# Designing a nanobody against a DUF2314 domain

The target was a bacterial DUF2314 domain-containing protein.

Target sequence: MEPIFRHIRKSDKEIDKAHRQCSDTINRFIEMVKIGGESTYMAKLSFRDPEKSEQEGMDHIFYLWLSDVLYHPDTNLLSGIFFEIPDGFEKWHQIGQRLGFDPEDVFDWMVIDKGHAKGAYTLRVSRERLATEQERKDFDLYIGVASYE

Starting nanobody, numbered sequentially rather than by an antibody scheme: QVQLVESGGGSVQAGGSLRLSCAASGSTSSININGWFRQAPGKEREGVAALIRSSGVTYYADSVKGRFTVSLDNAKNTVYLQMNSLKPEDTALYYCAAARFVNMDDPLNTPFRYWGQGTQVTVSA

Folding the sequences together gives this model.
């Protein structure tokens, strides 16, 4: 399973609510990123697939997590690194590229501090949709999370 | 979708000035960086200037520093390129561009997703 990125269908009320929680708490994420430390700082962004969107006449959206999030005080942008790229997206972006984005463009955020996850609002929705507790445990081990706050 | 339309190109003698405009329409609230590019005949397209919309921070190619200024009018949703002390080497087709995401290592080399059709600038000796 590749839980780090997922195509999310339009009109998903639980995901919409989770995204609003991200938006409501984004300043907490930014302050943690500014302080820094040994935690893992991640941001989930939405991307439009331009070829599929033009072929079908409607937006095709997919989501990716970026790692190593930093805050840039000169521009007031956040940035993160691609650690995975969907097939066919390599013409636009590559693994290791540091991409800058507005905090308002963050779809979800996550801070993992010694296995304790903060934020991760849309990720929690996806986790709860797994069929078994064993699948949830396997998911948590895969992403390096021992507990959620 | 974002649509970009350039204007303000034309012919001018060396030492003169021109101001290019780039009017944006559509889903423009998602744009975080604007850029200006140019392409002379037989040459590759090159980045000229870029502007981060939220902060106003600007970037310029070495060849135009001190002569060109990029600016934004938020109310008109229009980006400008003021070009002063023009040289024959500035002759090119000038494009405006826009993107949601920024190449933080080299903002002039951002993979811009939206492009205008271009406006010609011709500088005669």
């Amino acid at each position: 399973m590749e839980p780090i990125f997922r195509h999310i269908r339009k009109s998903d009320k639980e995901i919409d609510k989770a995204h609003r929680q991200c938006s409501d708490t984004i300043n907490r994420f930014i302050e943690m990123v500014k302080i820094g430390g040994e935690s893992t700082y991640m941001a989930k962004l939405s991307f439009r697939d331009p070829e599929k969107s033009e072929q079908e006449g409607m937006d095709h959206i997919f989501y990716l997590w970026l790692s190593d999030v930093l805050y840039h005080p000169d521009t007031n942008l956040l940035s993160g690194i691609f650690f995975e790229i969907p097939d066919g997206f390599e013409k636009w972006h590559q693994i290791g590229q540091r991409l800058g984005f507005d905090p308002e463009d963050v779809f979800d955020w996550m801070v993992i501090d010694k296995g304790h996850a903060k934020g991760a609002y849309t990720l929690r929705v996806s986790r709860e949709r797994l069929a078994t507790e064993q699948e949830r445990k396997d998911f948590d081990l895969y992403i390096g999370v021992a507990s959620y706050e | 979708q974002v649509q970009l339309v350039e204007s303000g190109g034309g012919s001018v003698q060396a030492g003169g000035s021109l101001r290019l405009s780039c009017a944006a329409s559509g889903s423009t609230s998602s744009i975080n960086i604007n850029g200006w590019f140019r392409q002379a005949p037989g040459k590759e397209r090159e980045g000229v200037a870029a502007l981060i919309r939220s902060s106003g921070v600007t970037y310029y190619a070495d060849s135009v520093k001190g002569r060109f200024t990029v600016s934004l009018d938020n109310a008109k949703n229009t980006v400008y390129l003021q070009m002063n002390s023009l040289k024959p080497e500035d002759t090119a087709l000038y494009y405006c561009a826009a993107a949601r995401f920024v190449n933080m290592d080299d903002p002039l080399n951002t993979p811009f997703r939206y492009w205008g059709q271009g406006t010609q600038v011709t500088v005669s000796a």

All structures and outcomes here are computed predictions, untested by experiment.

## 1. S55D

Following S55D, the complex was predicted to be much less stable. Ser55 in the binder's CDR2 had rested against target Thr75. Aspartate kept that contact and added a hydrogen bond to Thr75's backbone. Binder Met104 gained contact with target Arg98, while binder Ile52 lost target Leu77. These small shifts did not explain so large a drop, and the starting design remained the current lead.

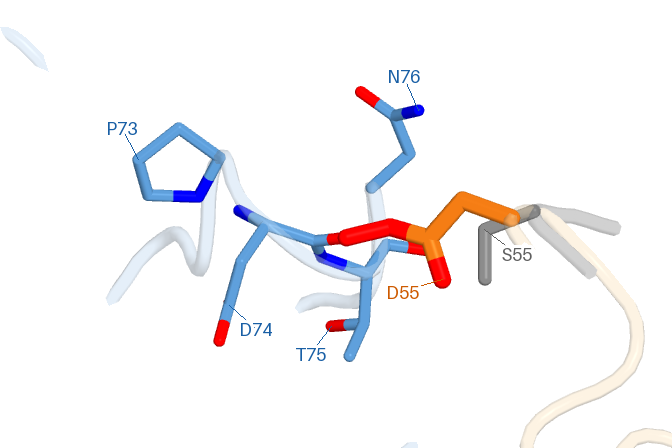
S55D near target Pro73, Asp74, Thr75 and Asn76, with the old side chain gray, the new one orange and target residues blue. Only one of the repeated predictions is pictured each time, with dashes for its possible hydrogen bonds; some don't hold up in repeat predictions, and the text doesn't count them.

## 2. S55E+P111N

The S55E+P111N variant's engagement with the target likely intensified. Glutamate, one carbon longer than aspartate, lay along target loop residues Asp74 and Thr75 and hydrogen-bonded to Asn76. In CDR3, where Pro111 had only grazed the target, asparagine met target Trp92 and bonded to its backbone. Binder Met104 and Asp105 also gained contacts with target Arg98. Neither replacement could be credited alone, and both entered the current lead.

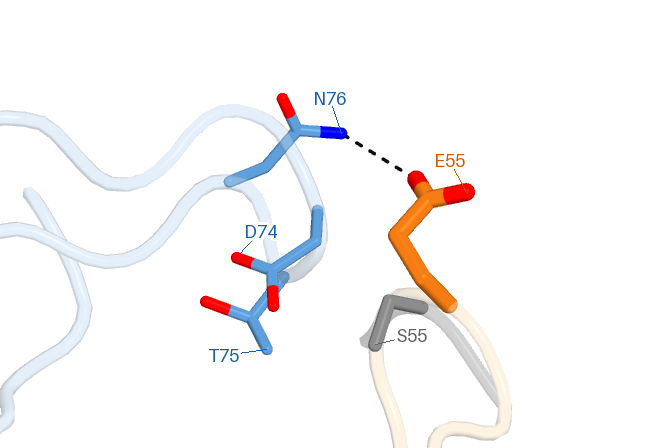
S55E beside target Asp74, Thr75 and Asn76.

## 3. D105Y

Carrying D105Y, the binder was greatly impaired in predicted binding relative to the current lead. Its CDR3 Asp105 had hydrogen-bonded to the backbone of target Arg98. With tyrosine, no reliable pose emerged, perhaps because a bulky, neutral ring could not stand in for a small carboxylate.

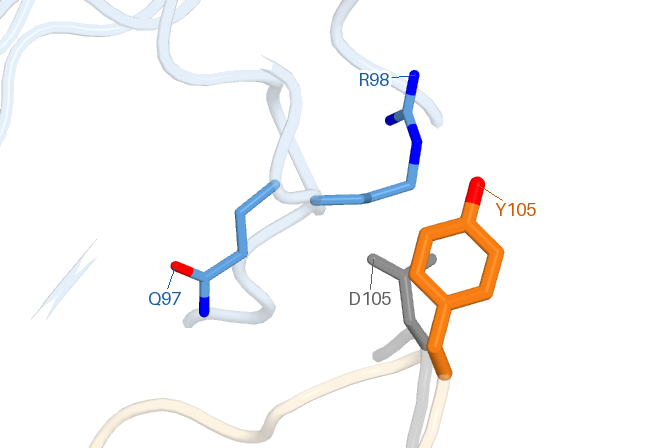
D105Y laid onto the earlier design's pose, near target Gln97 and Arg98.

## 4. N32K

The complex bearing N32K was likely tighter than with the current lead. Asn32 in CDR1 had hydrogen-bonded to target Asp105. The longer, positive lysine lay against target Asp102 and formed salt bridges with the helix residues Glu104 and Asp105. Matching this acidic patch apparently outweighed two losses: binder Arg100's salt bridge to target Asp105, and binder Asp105's bond to target Arg98. Lys32 was carried forward.

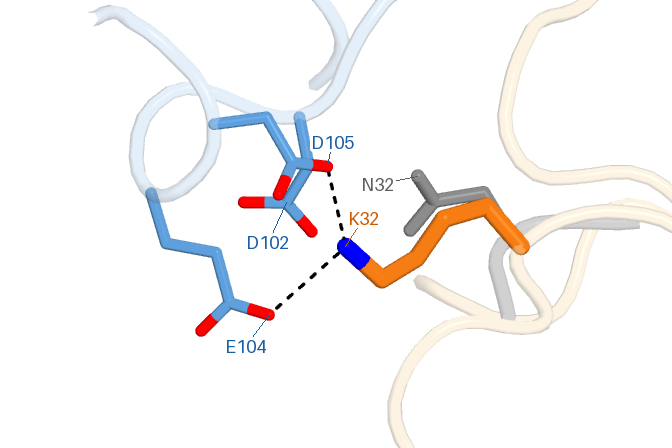
N32K beside target Asp102, Glu104 and Asp105.

## 5. V57S

Following V57S, the modelled complex was far less stable. Val57 in CDR2 had packed against target Thr75, and the serine variant could not be placed with confidence. A small hydroxyl side chain probably could not replace valine's branched, nonpolar surface.

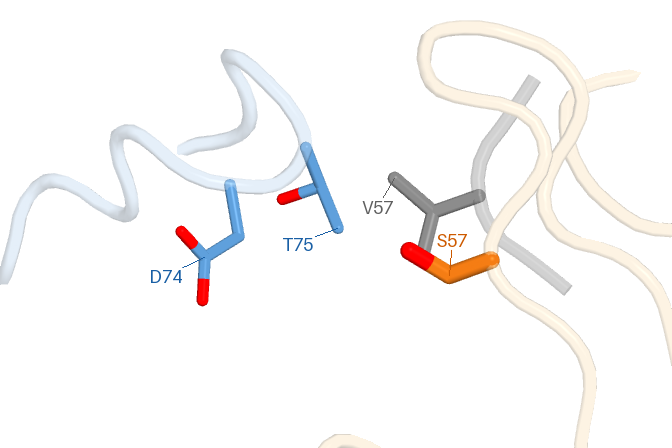
V57S near target Asp74 and Thr75.

## 6. N103K+N111R

The N103K+N111R variant's engagement likely faded sharply. In CDR3, Asn103 had only brushed target Gln97 and Arg98, while Asn111 had bonded to the backbone of target Trp92. No dependable pose remained. Added positive charge near Arg98 may have been unfavorable, but the two effects could not be separated.

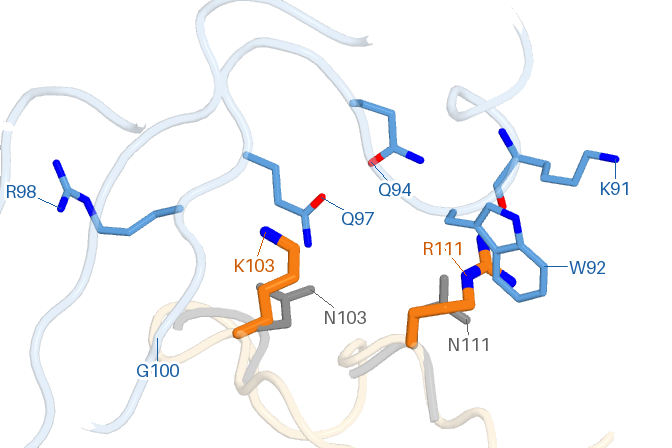
N103K+N111R laid onto the earlier design's pose, near target Lys91, Trp92, Gln97 and Arg98.

## 7. F101L+R113G

With F101L+R113G, the binder was impaired in predicted binding. Its CDR3 Phe101 had sat against a hydrophobic cluster of target strand residues: Leu45, Phe47, Leu99 and Phe101. The smaller leucine no longer reached Leu45. Glycine gave up binder Arg113's contacts with target Arg48, Pro50 and Trp92. Binder Lys32 also lost its bridge to target Asp105, and binder Ile52 lost target Leu77. Poorer hydrophobic packing was a plausible cause, though not an isolated one.

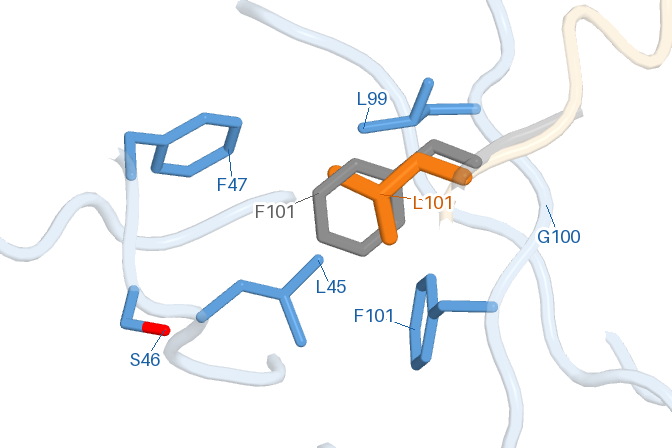
F101L among target Leu45, Phe47, Leu99 and Phe101.

## 8. F101P+R113K

The complex bearing F101P+R113K was likely much looser than with the current lead, and no trustworthy pose was found. Lysine preserved the charge at binder position 113, whereas proline removed the aromatic ring from the target's hydrophobic cluster and constrained the CDR3 backbone. Proline was therefore the likelier cause, although it was not tried alone.

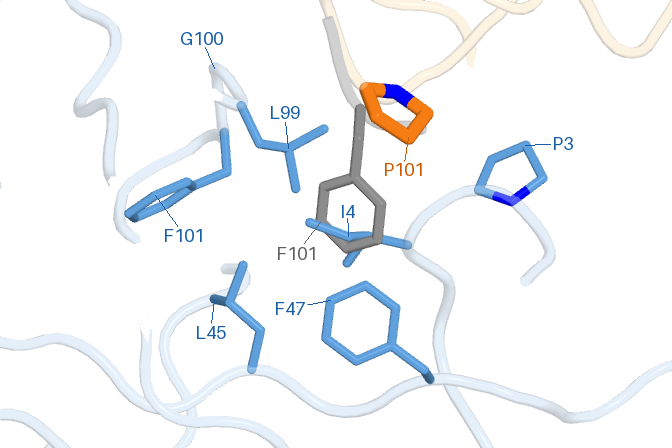
F101P near target Leu45, Phe47, Leu99 and Phe101.

## 9. R100E

Following R100E, the complex was predicted to be much less stable. Arg100 in CDR3 had lain against target Asp105, while glutamate made no lasting contact. Reversing the charge beside an acidic patch probably turned attraction into repulsion.

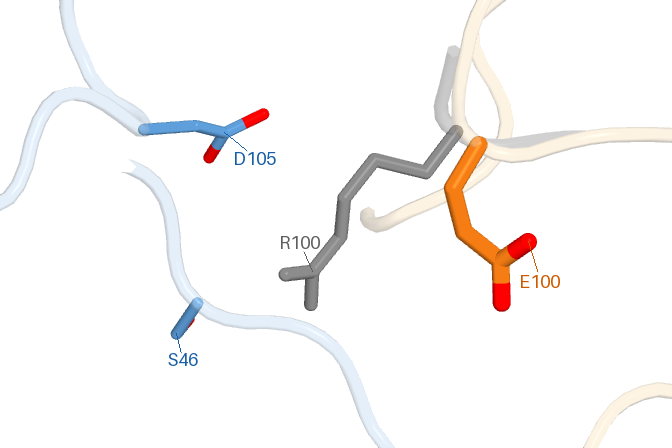
R100E near target Ser46 and Asp105.

## 10. S54Q

The S54Q variant's engagement likely faded. Ser54 in CDR2 had hydrogen-bonded to the backbone of target Thr75, but glutamine only skimmed target Thr75, Asn76 and Asp102. Its polar group presumably sat too far out to make the same bond. Binder Asp105 regained its bond to target Arg98, without rescuing the variant.

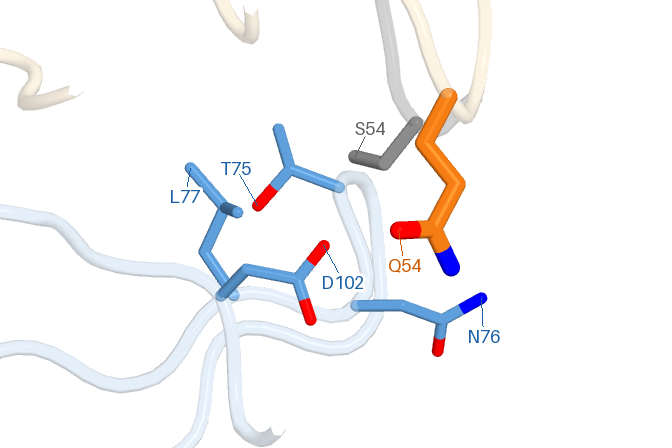
S54Q near target Thr75, Asn76, Leu77 and Asp102.

## 11. R100M

Carrying R100M, the binder was severely impaired in predicted binding. Methionine, long but neutral, did not maintain arginine's contact with target Asp105. Taken with R100E, this suggested that avoiding repulsion was not enough: the position needed arginine's positive, hydrogen-bonding tip.

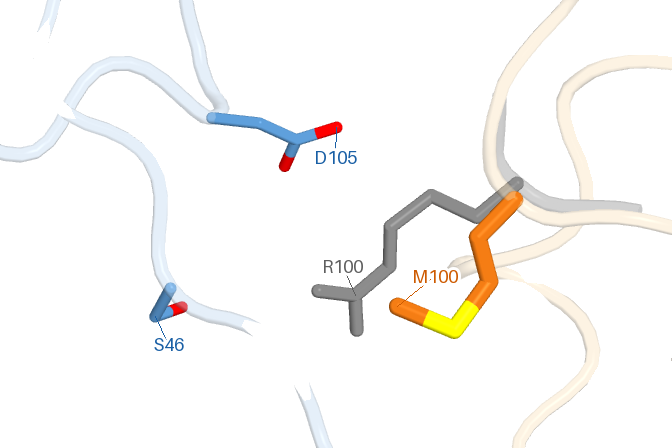
R100M near target Ser46 and Asp105.

## 12. I52Y

The complex bearing I52Y was likely far looser than with the current lead. Ile52 in CDR2 had fitted against target Thr75 and Leu77, and the tyrosine variant had no well-defined pose. The ring may have been too large for that space.

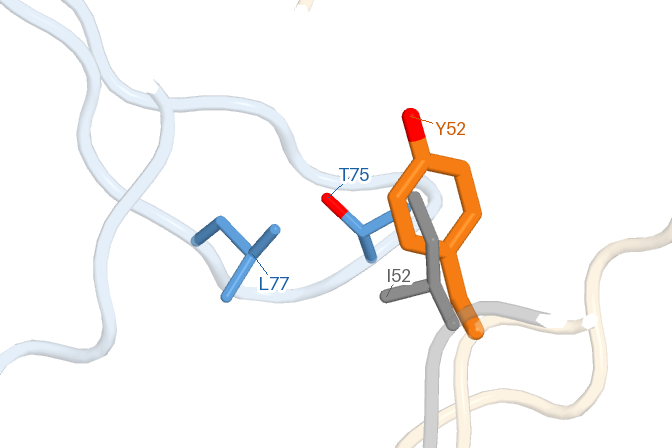
I52Y near target Thr75 and Leu77.

## 13. R113D

Following R113D, the modelled complex was more stable. Binder Arg113 had bonded to the backbone of target Arg48 and touched Pro50 and Trp92, whereas aspartate made no persistent contact. Binder Asn111 also lost its bond to target Trp92. However, binder Arg100 recovered its salt bridge to target Asp105, and binder Asp105 its bond to target Arg98. Removing a positive charge near Arg48 may have let CDR3 settle better. Asp113 joined the current lead.

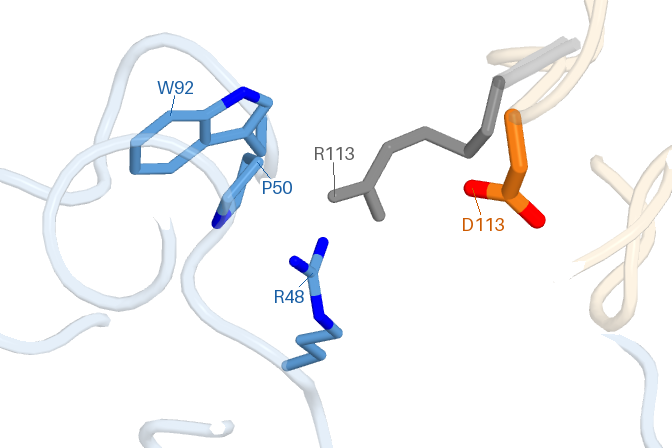
R113D near target Arg48, Pro50 and Trp92.

## 14. D105L

The D105L variant's engagement likely faded steeply. Leucine's side chain could not replace binder Asp105's hydrogen bond to target Arg98, and neighboring Met104 lost both its packing and its backbone bond with that residue. Together with D105Y, this suggested that the small acidic side chain helped hold CDR3 along the target strand.

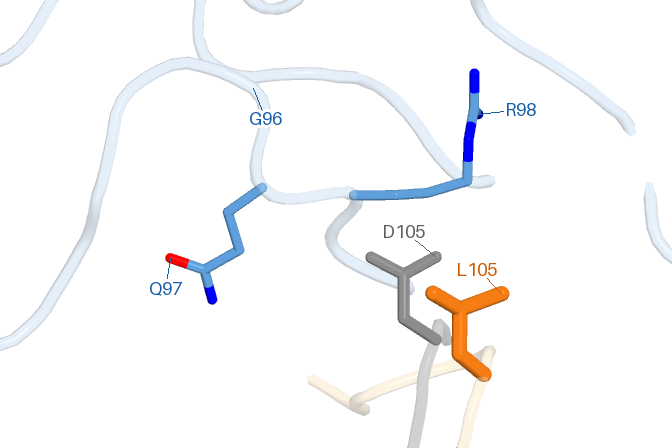
D105L near target Gly96, Gln97 and Arg98.

## 15. S54Q

Carrying S54Q, now alongside Asp113, the binder was again impaired in predicted binding. The bond to target Thr75 disappeared, and glutamine found no steady partner. Binder Lys32 and Arg100 also lost packing against target Glu104 and Asp105, respectively. The preference for serine thus held in two backgrounds.

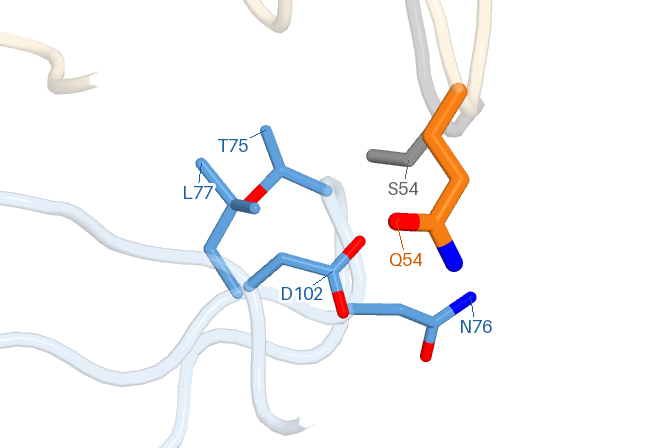
S54Q near target Thr75, Asn76, Leu77 and Asp102.

## 16. V57R+V102L

The complex bearing V57R+V102L was likely much looser than with the current lead. Arginine lost binder Val57's contact with target Thr75. In CDR3, leucine kept Val102's backbone bond to target Gly100 but not its packing on Leu77 and Gly100. Binder Lys32 traded its bridges to target Glu104 and Asp105 for one to Asp102. Either larger side chain could have shifted the interface.

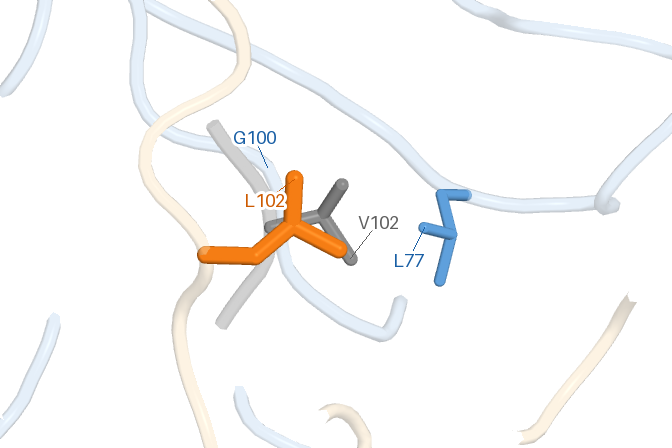
V102L beside target Leu77 and Gly100.

## 17. V57P+V102R

Following V57P+V102R, the complex was predicted to be far less stable. Proline made no sustained contact with target Thr75, and binder Ile52 lost that residue too. Arginine at binder position 102 kept only the backbone bond to target Gly100, and binder Lys32 lost target Glu104. New contacts elsewhere in CDR3 did not compensate. The lost valine packing probably mattered, though neither replacement was isolated.

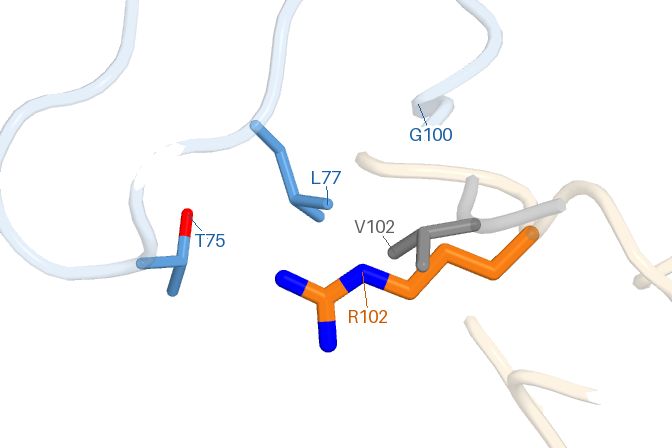
V102R beside target Thr75, Leu77 and Gly100.

## What the target wants

The best design combined N32K+S55E+P111N+R113D. It was predicted to bind far better than the starting nanobody, with a confidently modelled interface.

Final sequence: QVQLVESGGGSVQAGGSLRLSCAASGSTSSIKINGWFRQAPGKEREGVAALIRSEGVTYYADSVKGRFTVSLDNAKNTVYLQMNSLKPEDTALYYCAAARFVNMDDPLNTNFDYWGQGTQVTVSA

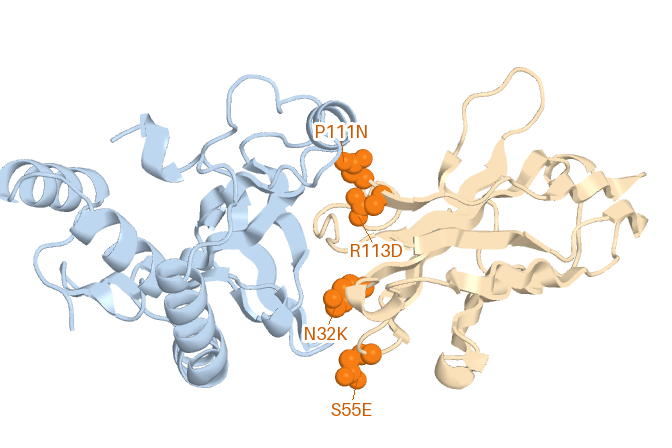
The final complex, with the target pale blue, the binder pale orange and the side chains that differ from the start as orange spheres.

The predictions favored a CDR3 lying along the target strand from Arg98 to Phe101, held by backbone bonds from binder Val102 and Met104 and supported by binder Asp105. The target's hydrophobic cluster appeared to suit phenylalanine at binder position 101, with compact valine at 102, although both were varied only in paired replacements. The target's acidic patch favored positive partners, binder Lys32 and Arg100.

Around target Thr75 and Leu77, the predictions favored modestly sized nonpolar side chains at binder positions 52 and 57 and a short hydrogen-bonding serine at 54. Binder Glu55 reached target Asn76, but its benefit was seen only together with Asn111.

The predictions argued against bulk at binder positions 52 and 54, aspartate at 55, serine at 57, loss of the positive charge at 100, and large neutral side chains at 105. At 113 they preferred aspartate to arginine, even though arginine touched more of the target.